# Fitting a Helical Minibinder to an EthD-Domain Protein

The target is an EthD domain-containing protein from the fungus Coleophoma; the chain modelled may be only one domain of it. The binder is a 92-residue helical minibinder.

Target sequence: MPATVTLIYPLPTDTNAKPFDFTYYAEKHMPMVYEYWSSVGMTGYKVTKLEADSGYSTLCTLEWESAAAFRTAHSNQDVSTKIFGDIPNFSTVSPGIFVVGEVVASK

Starting binder sequence: MEKDFIVLQTLLRFFIAGLDLKFLFEKYLKKLKKAAREGRYGEELRRAVRDLKRVVEELKKQAPSPERRRRAEEIARDIIEILEELIREQRQ

Computed backbone of the complex, before any changes:
Amino acid sequence: MPATVTLIYPLPTDTNAKPFDFTYYAEKHMPMVYEYWSSVGMTGYKVTKLEADSGYSTLCTLEWESAAAFRTAHSNQDVSTKIFGDIPNFSTVSPGIFVVGEVVASK
Amino acid sequence: MEKDFIVLQTLLRFFIAGLDLKFLFEKYLKKLKKAAREGRYGEELRRAVRDLKRVVEELKKQAPSPERRRRAEEIARDIIEILEELIREQRQ
Repeated sequence: MPATVTLIYPLPTDTNAKPFDFTYYAEKHMPMVYEYWSSVGMTGYKVTKLEADSGYSTLCTLEWESAAAFRTAHSNQDVSTKIFGDIPNFSTVSPGIFVVGEVVASK
Repeated sequence: MEKDFIVLQTLLRFFIAGLDLKFLFEKYLKKLKKAAREGRYGEELRRAVRDLKRVVEELKKQAPSPERRRRAEEIARDIIEILEELIREQRQ
């Protein structure tokens, strides 16, 4: 069953914190993630800038051949180290939502 | 300065969702222990522990099952105790 992995980043509560860096995320981080994970079952991704009054800055969805492929991809320690270690380059907060789900319909 | 704590918080959220990245937890805890022994993180470490405690309480409410909640509480408790010990070692 195809799976979608959803990450949602909240707006920082510290008004002095840097905002989410969409340029870095879209131009550096996510292309690197796709390069590493496209061969192990990641089929695509979408990055969405959320309206500020929602309380969240960013929605990222990853499309995968399966939830199992997503979980198995994390067993590559070198790749996981690079992907997770890159987070501070685009965000000052951790994701507020992280969920894995099965796709039941799409168009 | 706060970069390692952002990664650690993210790893906790992945753990609650069923991804066990223990090797990365250990890596980032080791980095924090080294920096604390070198006297670098002072007030930043105290703020980060406060933020981590807040994140842990949030994650306990979001845990998908009682079993995952217990495991998250155990790991978070262990991490917080380590960080609080590092804070005590840095005082004066």

Structures and outcomes here are all computed, the outcomes from interface scores; nothing was measured at the bench.

## How the starting design sits

Helix 1 of the binder carries most of the modelled interface. Its V7, T10, L11 and F14 gather around the target's F84, with F14 also reaching L7 and F98. Nearby, the binder's Q9 and R13 hydrogen-bond to the target's S94. The loop after helix 1 adds L19 and L21, which lie against a patch including H74, and helix 2 adds F23, L24 and K27.

Each mutant below changes the parent sequence, meaning the best design so far. A swap predicted to help is carried forward; any other is dropped.

## Helix 2 and the end of helix 1

The first mutant is L24→K. In the starting design, L24 on helix 2 rests against the target's S80, T81 and F84. Binding after this swap is predicted to be much worse than that of the parent sequence. The model cannot place the lysine side chain with confidence. A likely reason is that a charged chain is a poor replacement for a greasy one beside F84.

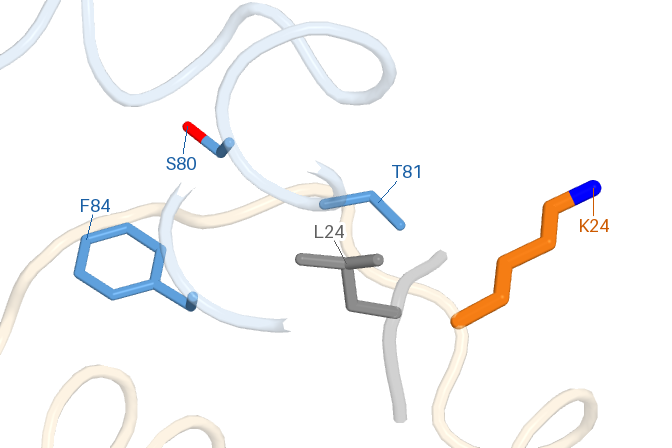
Close-up of L24→K, with the old side chain in gray, the new one in orange and the target's S80, T81 and F84 in blue. Dashes in these pictures mark polar contacts in a single prediction; a bond that most other predictions lack is treated as absent in the text.

Next comes R13→Q, near the end of helix 1. R13 hydrogen-bonds to the target's S94 and to the backbone of P95 and G96, and also lies against P95 and G96. Predicted binding strength for the mutant seems higher than for the parent sequence, so Q13 is carried forward. The new side chain keeps only the hydrogen bond to the backbone of P95. Fewer contacts with a better prediction is a puzzle the contact picture doesn't resolve.

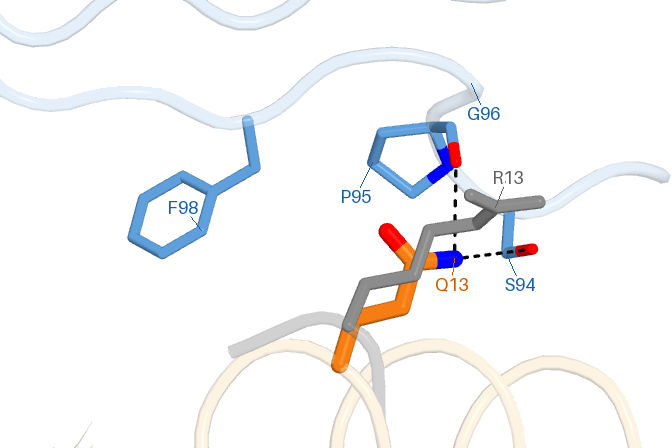
Close-up of R13→Q with the target's S94, P95, G96 and F98.

## Helix 2 at positions 25 and 28

F25→L changes a helix 2 residue with no lasting contact to the target. Predicted binding to the target is improved, and L25 joins the parent sequence. The leucine doesn't touch the target either, but the binder's D20 now hydrogen-bonds to the target's S75. Any benefit is therefore probably indirect.

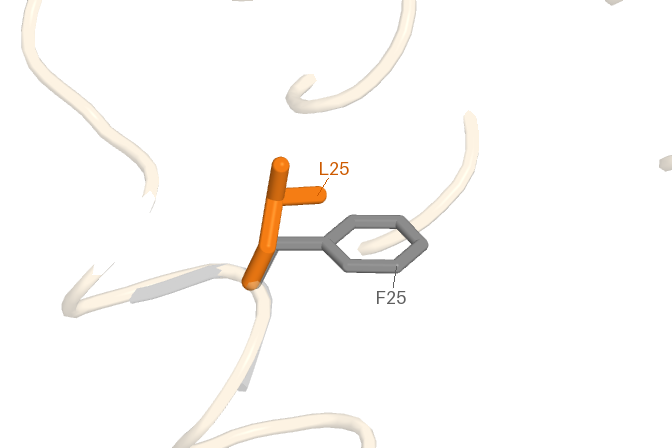
Close-up of F25→L, where no target residue is close enough to be drawn.

Y28→L sits further along the same helix, where Y28 only grazes the target's G85. The result on the target is a probable impairment, and a large one by prediction. Leucine makes no lasting contact, and D20 loses its hydrogen bond to S75. Losing such a slight touch hardly explains so large a drop.

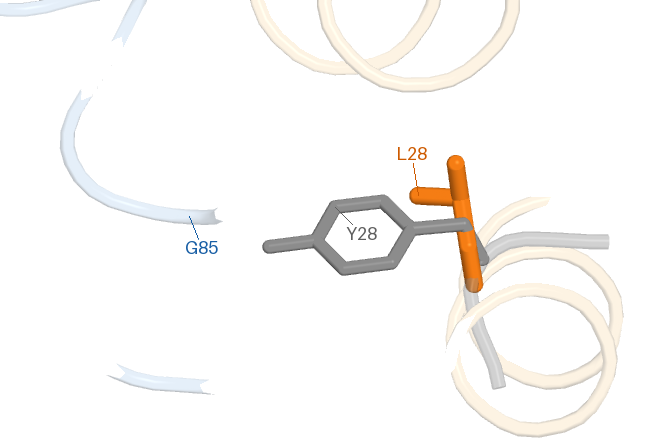
Close-up of Y28→L with the target's G85.

## The loop after helix 1

L19→Y alters the loop residue that lies against the target's F70, R71, H74 and F98. Binding of the mutant is predicted to be better than that of the parent sequence, so Y19 is carried forward. Tyrosine keeps all four contacts and adds V100, plausibly because its larger aromatic ring covers more of this mostly greasy patch.

The surroundings shift too. The binder's G18 hydrogen-bonds to R71 through its own backbone, R91 on helix 4 hydrogen-bonds to the backbone of T92, and Q9 settles against S94. The D20 bond to S75 disappears, so the model can evidently do without it.

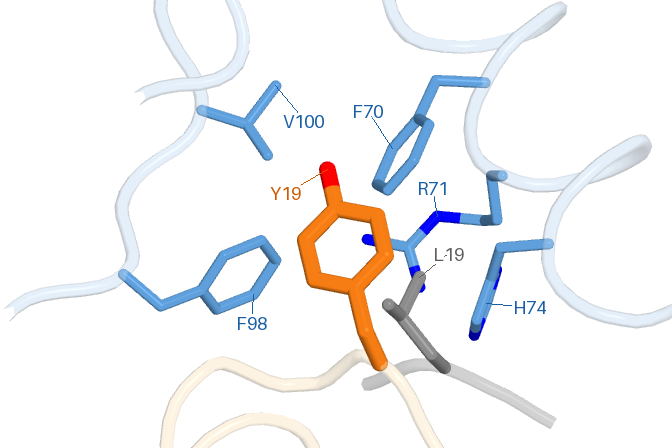
Close-up of L19→Y with the target's F70, R71, H74, F98 and V100.

## Around the target's S94 loop

Q13→E revisits the end of helix 1. In the current parent sequence, Q13 hydrogen-bonds to both S94 and the backbone of P95, and rests on P95. Predicted binding strength for the mutant seems far lower than for the parent sequence. Glutamate keeps S94 but loses the bond to the P95 backbone, and the R91 bond to T92 goes as well. The added negative charge probably suits this spot less than a neutral amide.

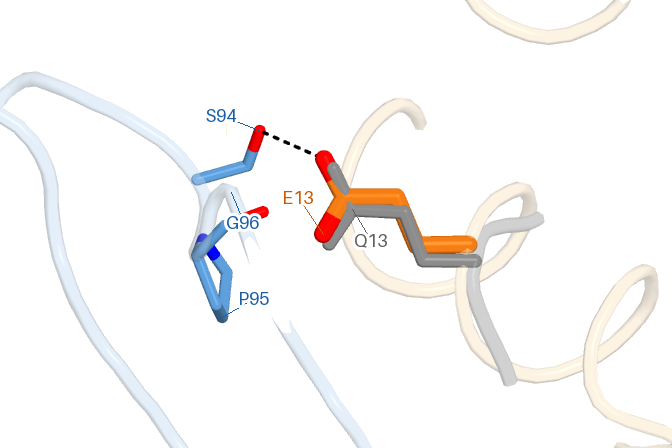
Close-up of Q13→E with the target's S94, P95 and G96.

F23→L moves to helix 2, where F23 lies against the target's Q77. Predicted binding to the target is severely impaired. The model finds no dependable position for the leucine. The smaller, non-aromatic side chain may simply cover Q77 less well.

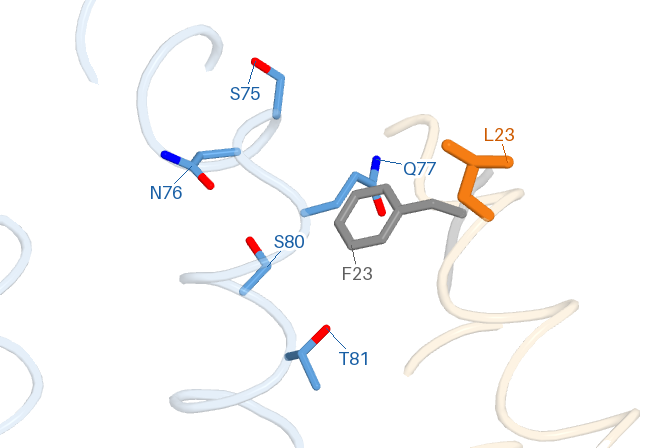
Close-up of F23→L with the target's S75, N76, Q77, S80 and T81.

Q13→S returns to the same glutamine and its bonds to S94 and the P95 backbone. The swap is a probable impairment on the target, again predicted to be large. Serine has only glancing contact with P95 and F98, and both hydrogen bonds vanish. It is polar, but probably too short to do glutamine's job.

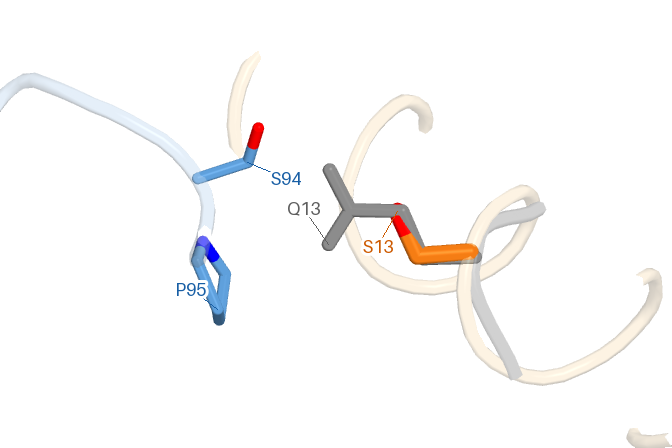
Close-up of Q13→S with the target's S94 and P95.

R91→G removes the helix 4 side chain that lies against the target's D14 and hydrogen-bonds to the backbone of T92. Binding of the mutant is predicted to be much worse than that of the parent sequence. Glycine has no side chain to replace either contact, and the opposite charges of arginine and D14 probably favored the original pairing. Q13 also loses its bond to S94.

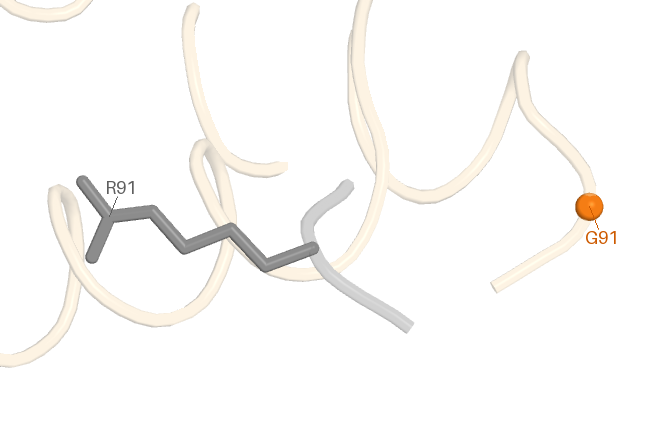
Close-up of R91→G, with the old binder laid onto the new pose and no target residue close enough to be drawn.

Q13→H tests a ring in place of the glutamine that bonds S94 and the P95 backbone. Predicted binding strength seems far lower for this mutant than for the parent sequence. Histidine keeps the bond to the P95 backbone but loses the one to S94, the reverse of glutamate. Its ring is probably a poorer match for a site where glutamine makes both bonds.

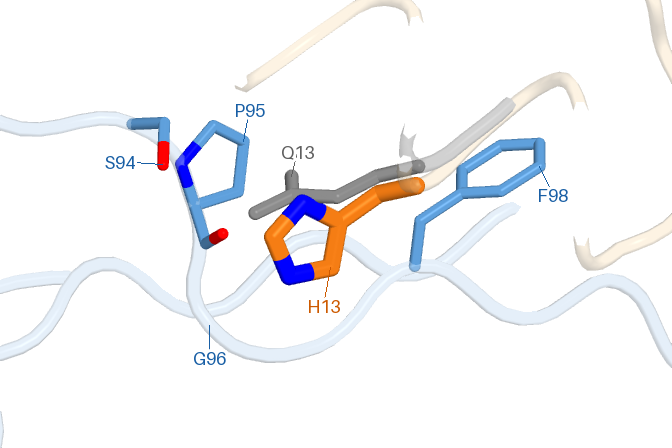
Close-up of Q13→H with the target's S94, P95, G96 and F98.

## The loop and helix 4 again

L21→R changes the loop leucine that rests on the target's H74 and F84. Predicted binding to the target is impaired, though less drastically than with the mutants just before it. Arginine picks up hydrogen bonds to H74, its backbone and S80, but gives up F84. The new polar contacts probably don't repay the loss of a greasy one.

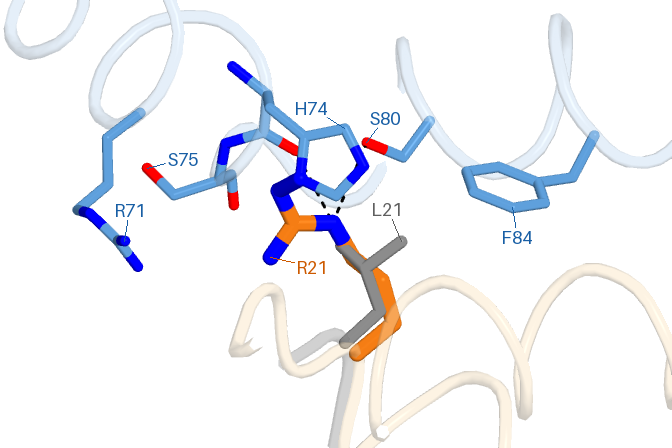
Close-up of L21→R with the target's R71, H74, S75, S80 and F84.

R91→Y gives helix 4 a large aromatic residue instead of the arginine that contacts D14 and the backbone of T92. The outcome on the target is a probable impairment, predicted to be large. Tyrosine makes no lasting contact, so size alone doesn't stand in for arginine here. Its lack of positive charge beside D14 is a likely part of the problem.

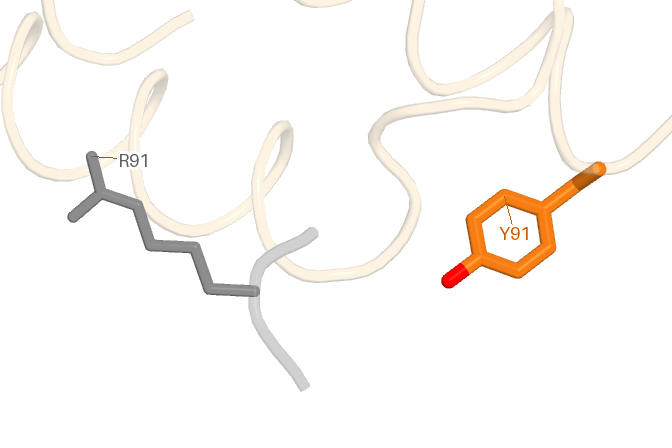
Close-up of R91→Y, with the old binder laid onto the new pose and no target residue close enough to be drawn.

## The helix 1 core and helix 2

V7→I adds a little bulk to a helix 1 residue that lies against the target's F84 and P88. Binding after the swap is predicted to be much worse than that of the parent sequence. Isoleucine keeps both contacts and adds G85, yet Q13 loses S94 and R91 loses T92. The extra bulk may disturb a tight fit.

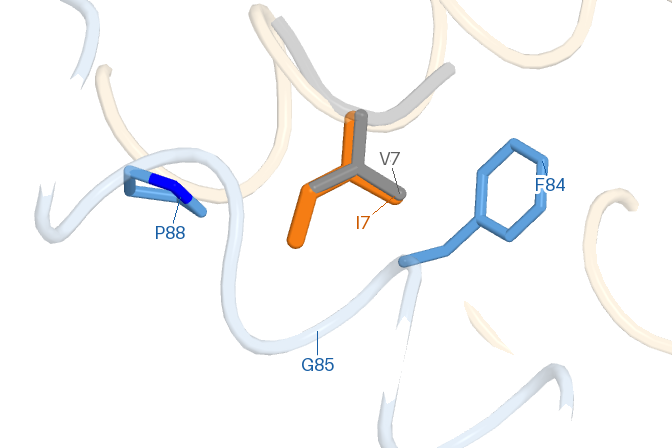
Close-up of V7→I with the target's F84, G85 and P88.

T10→L replaces the threonine that touches the target's F84, I87 and P95. Predicted binding strength for the mutant seems far lower than for the parent sequence. The model can't settle on a position for leucine, which is probably too big for the space.

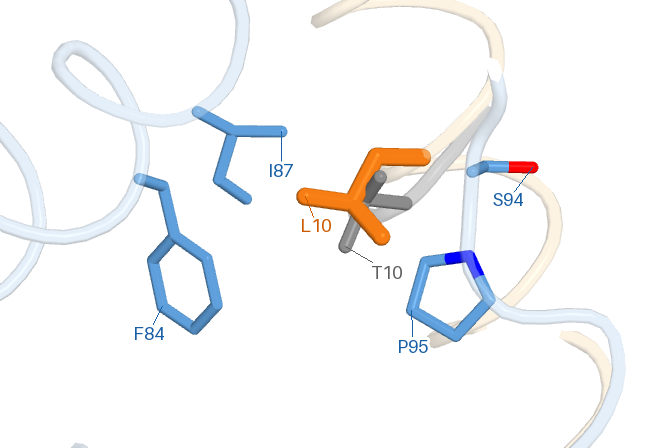
Close-up of T10→L with the target's F84, I87, S94 and P95.

T10→V tries a side chain close to threonine in size, but without its hydroxyl, against the same three residues. Predicted binding to the target is severely impaired. Valine keeps all three contacts and adds S94, so its own contacts don't explain the result. Elsewhere, Q9 no longer rests on S94 and R91 loses its bond to T92.

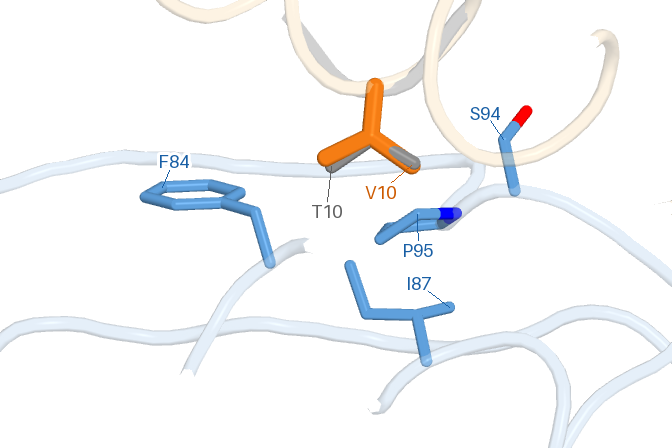
Close-up of T10→V with the target's F84, I87, S94 and P95.

L24→Q puts a neutral polar residue where L24 meets the target's S80, T81 and F84. This is a probable impairment on the target, and a large one by prediction. Glutamine only skims those residues and Q77, while T10 and L21 lose their hold on F84. As with lysine, polarity is the likely drawback.

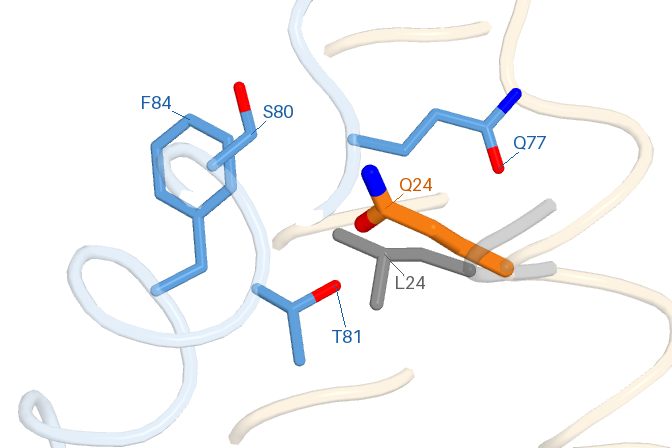
Close-up of L24→Q with the target's Q77, S80, T81 and F84.

## The design that comes out best

The best design overall carries R13→Q, F25→L and L19→Y, and is predicted to bind far better than the starting design.

Final binder sequence: MEKDFIVLQTLLQFFIAGYDLKFLLEKYLKKLKKAAREGRYGEELRRAVRDLKRVVEELKKQAPSPERRRRAEEIARDIIEILEELIREQRQ

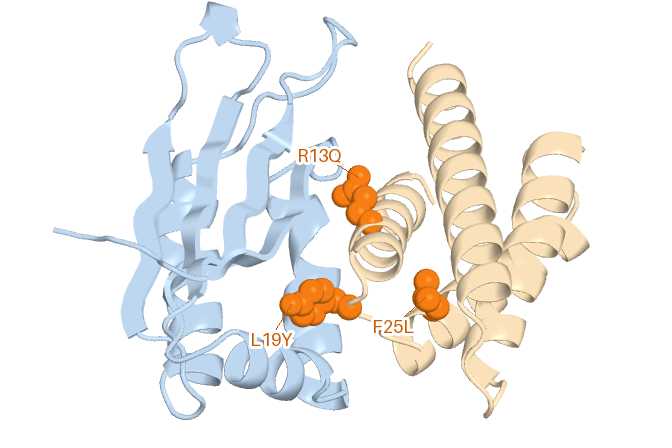
The whole final complex, with the target in pale blue, the binder in pale orange and the side chains that differ from the start as orange spheres.

## What this target wants from a binder

Around the target's F84, the predictions favor a snug, greasy surface. Position 24 wants leucine rather than lysine or glutamine, and position 21 does better with leucine than arginine. Positions 7 and 10 tolerate little: valine and threonine are preferred there, and even similar replacements are predicted to cost a lot.

Aromatic side chains suit position 19, beside F70, R71, H74, F98 and V100, and position 23, beside Q77. At the S94 and P95 loop, position 13 favors glutamine, which is neutral and long enough to make both hydrogen bonds. Arginine, glutamate, serine and histidine all fare worse there, though arginine's contacts don't show why. Position 91 favors arginine, near D14 and T92.

Positions 25 and 28 favor leucine and tyrosine respectively, for reasons the contacts leave unclear. The main things to avoid are polar groups against F84, extra bulk in the helix 1 core, and judging a swap by its contact count alone.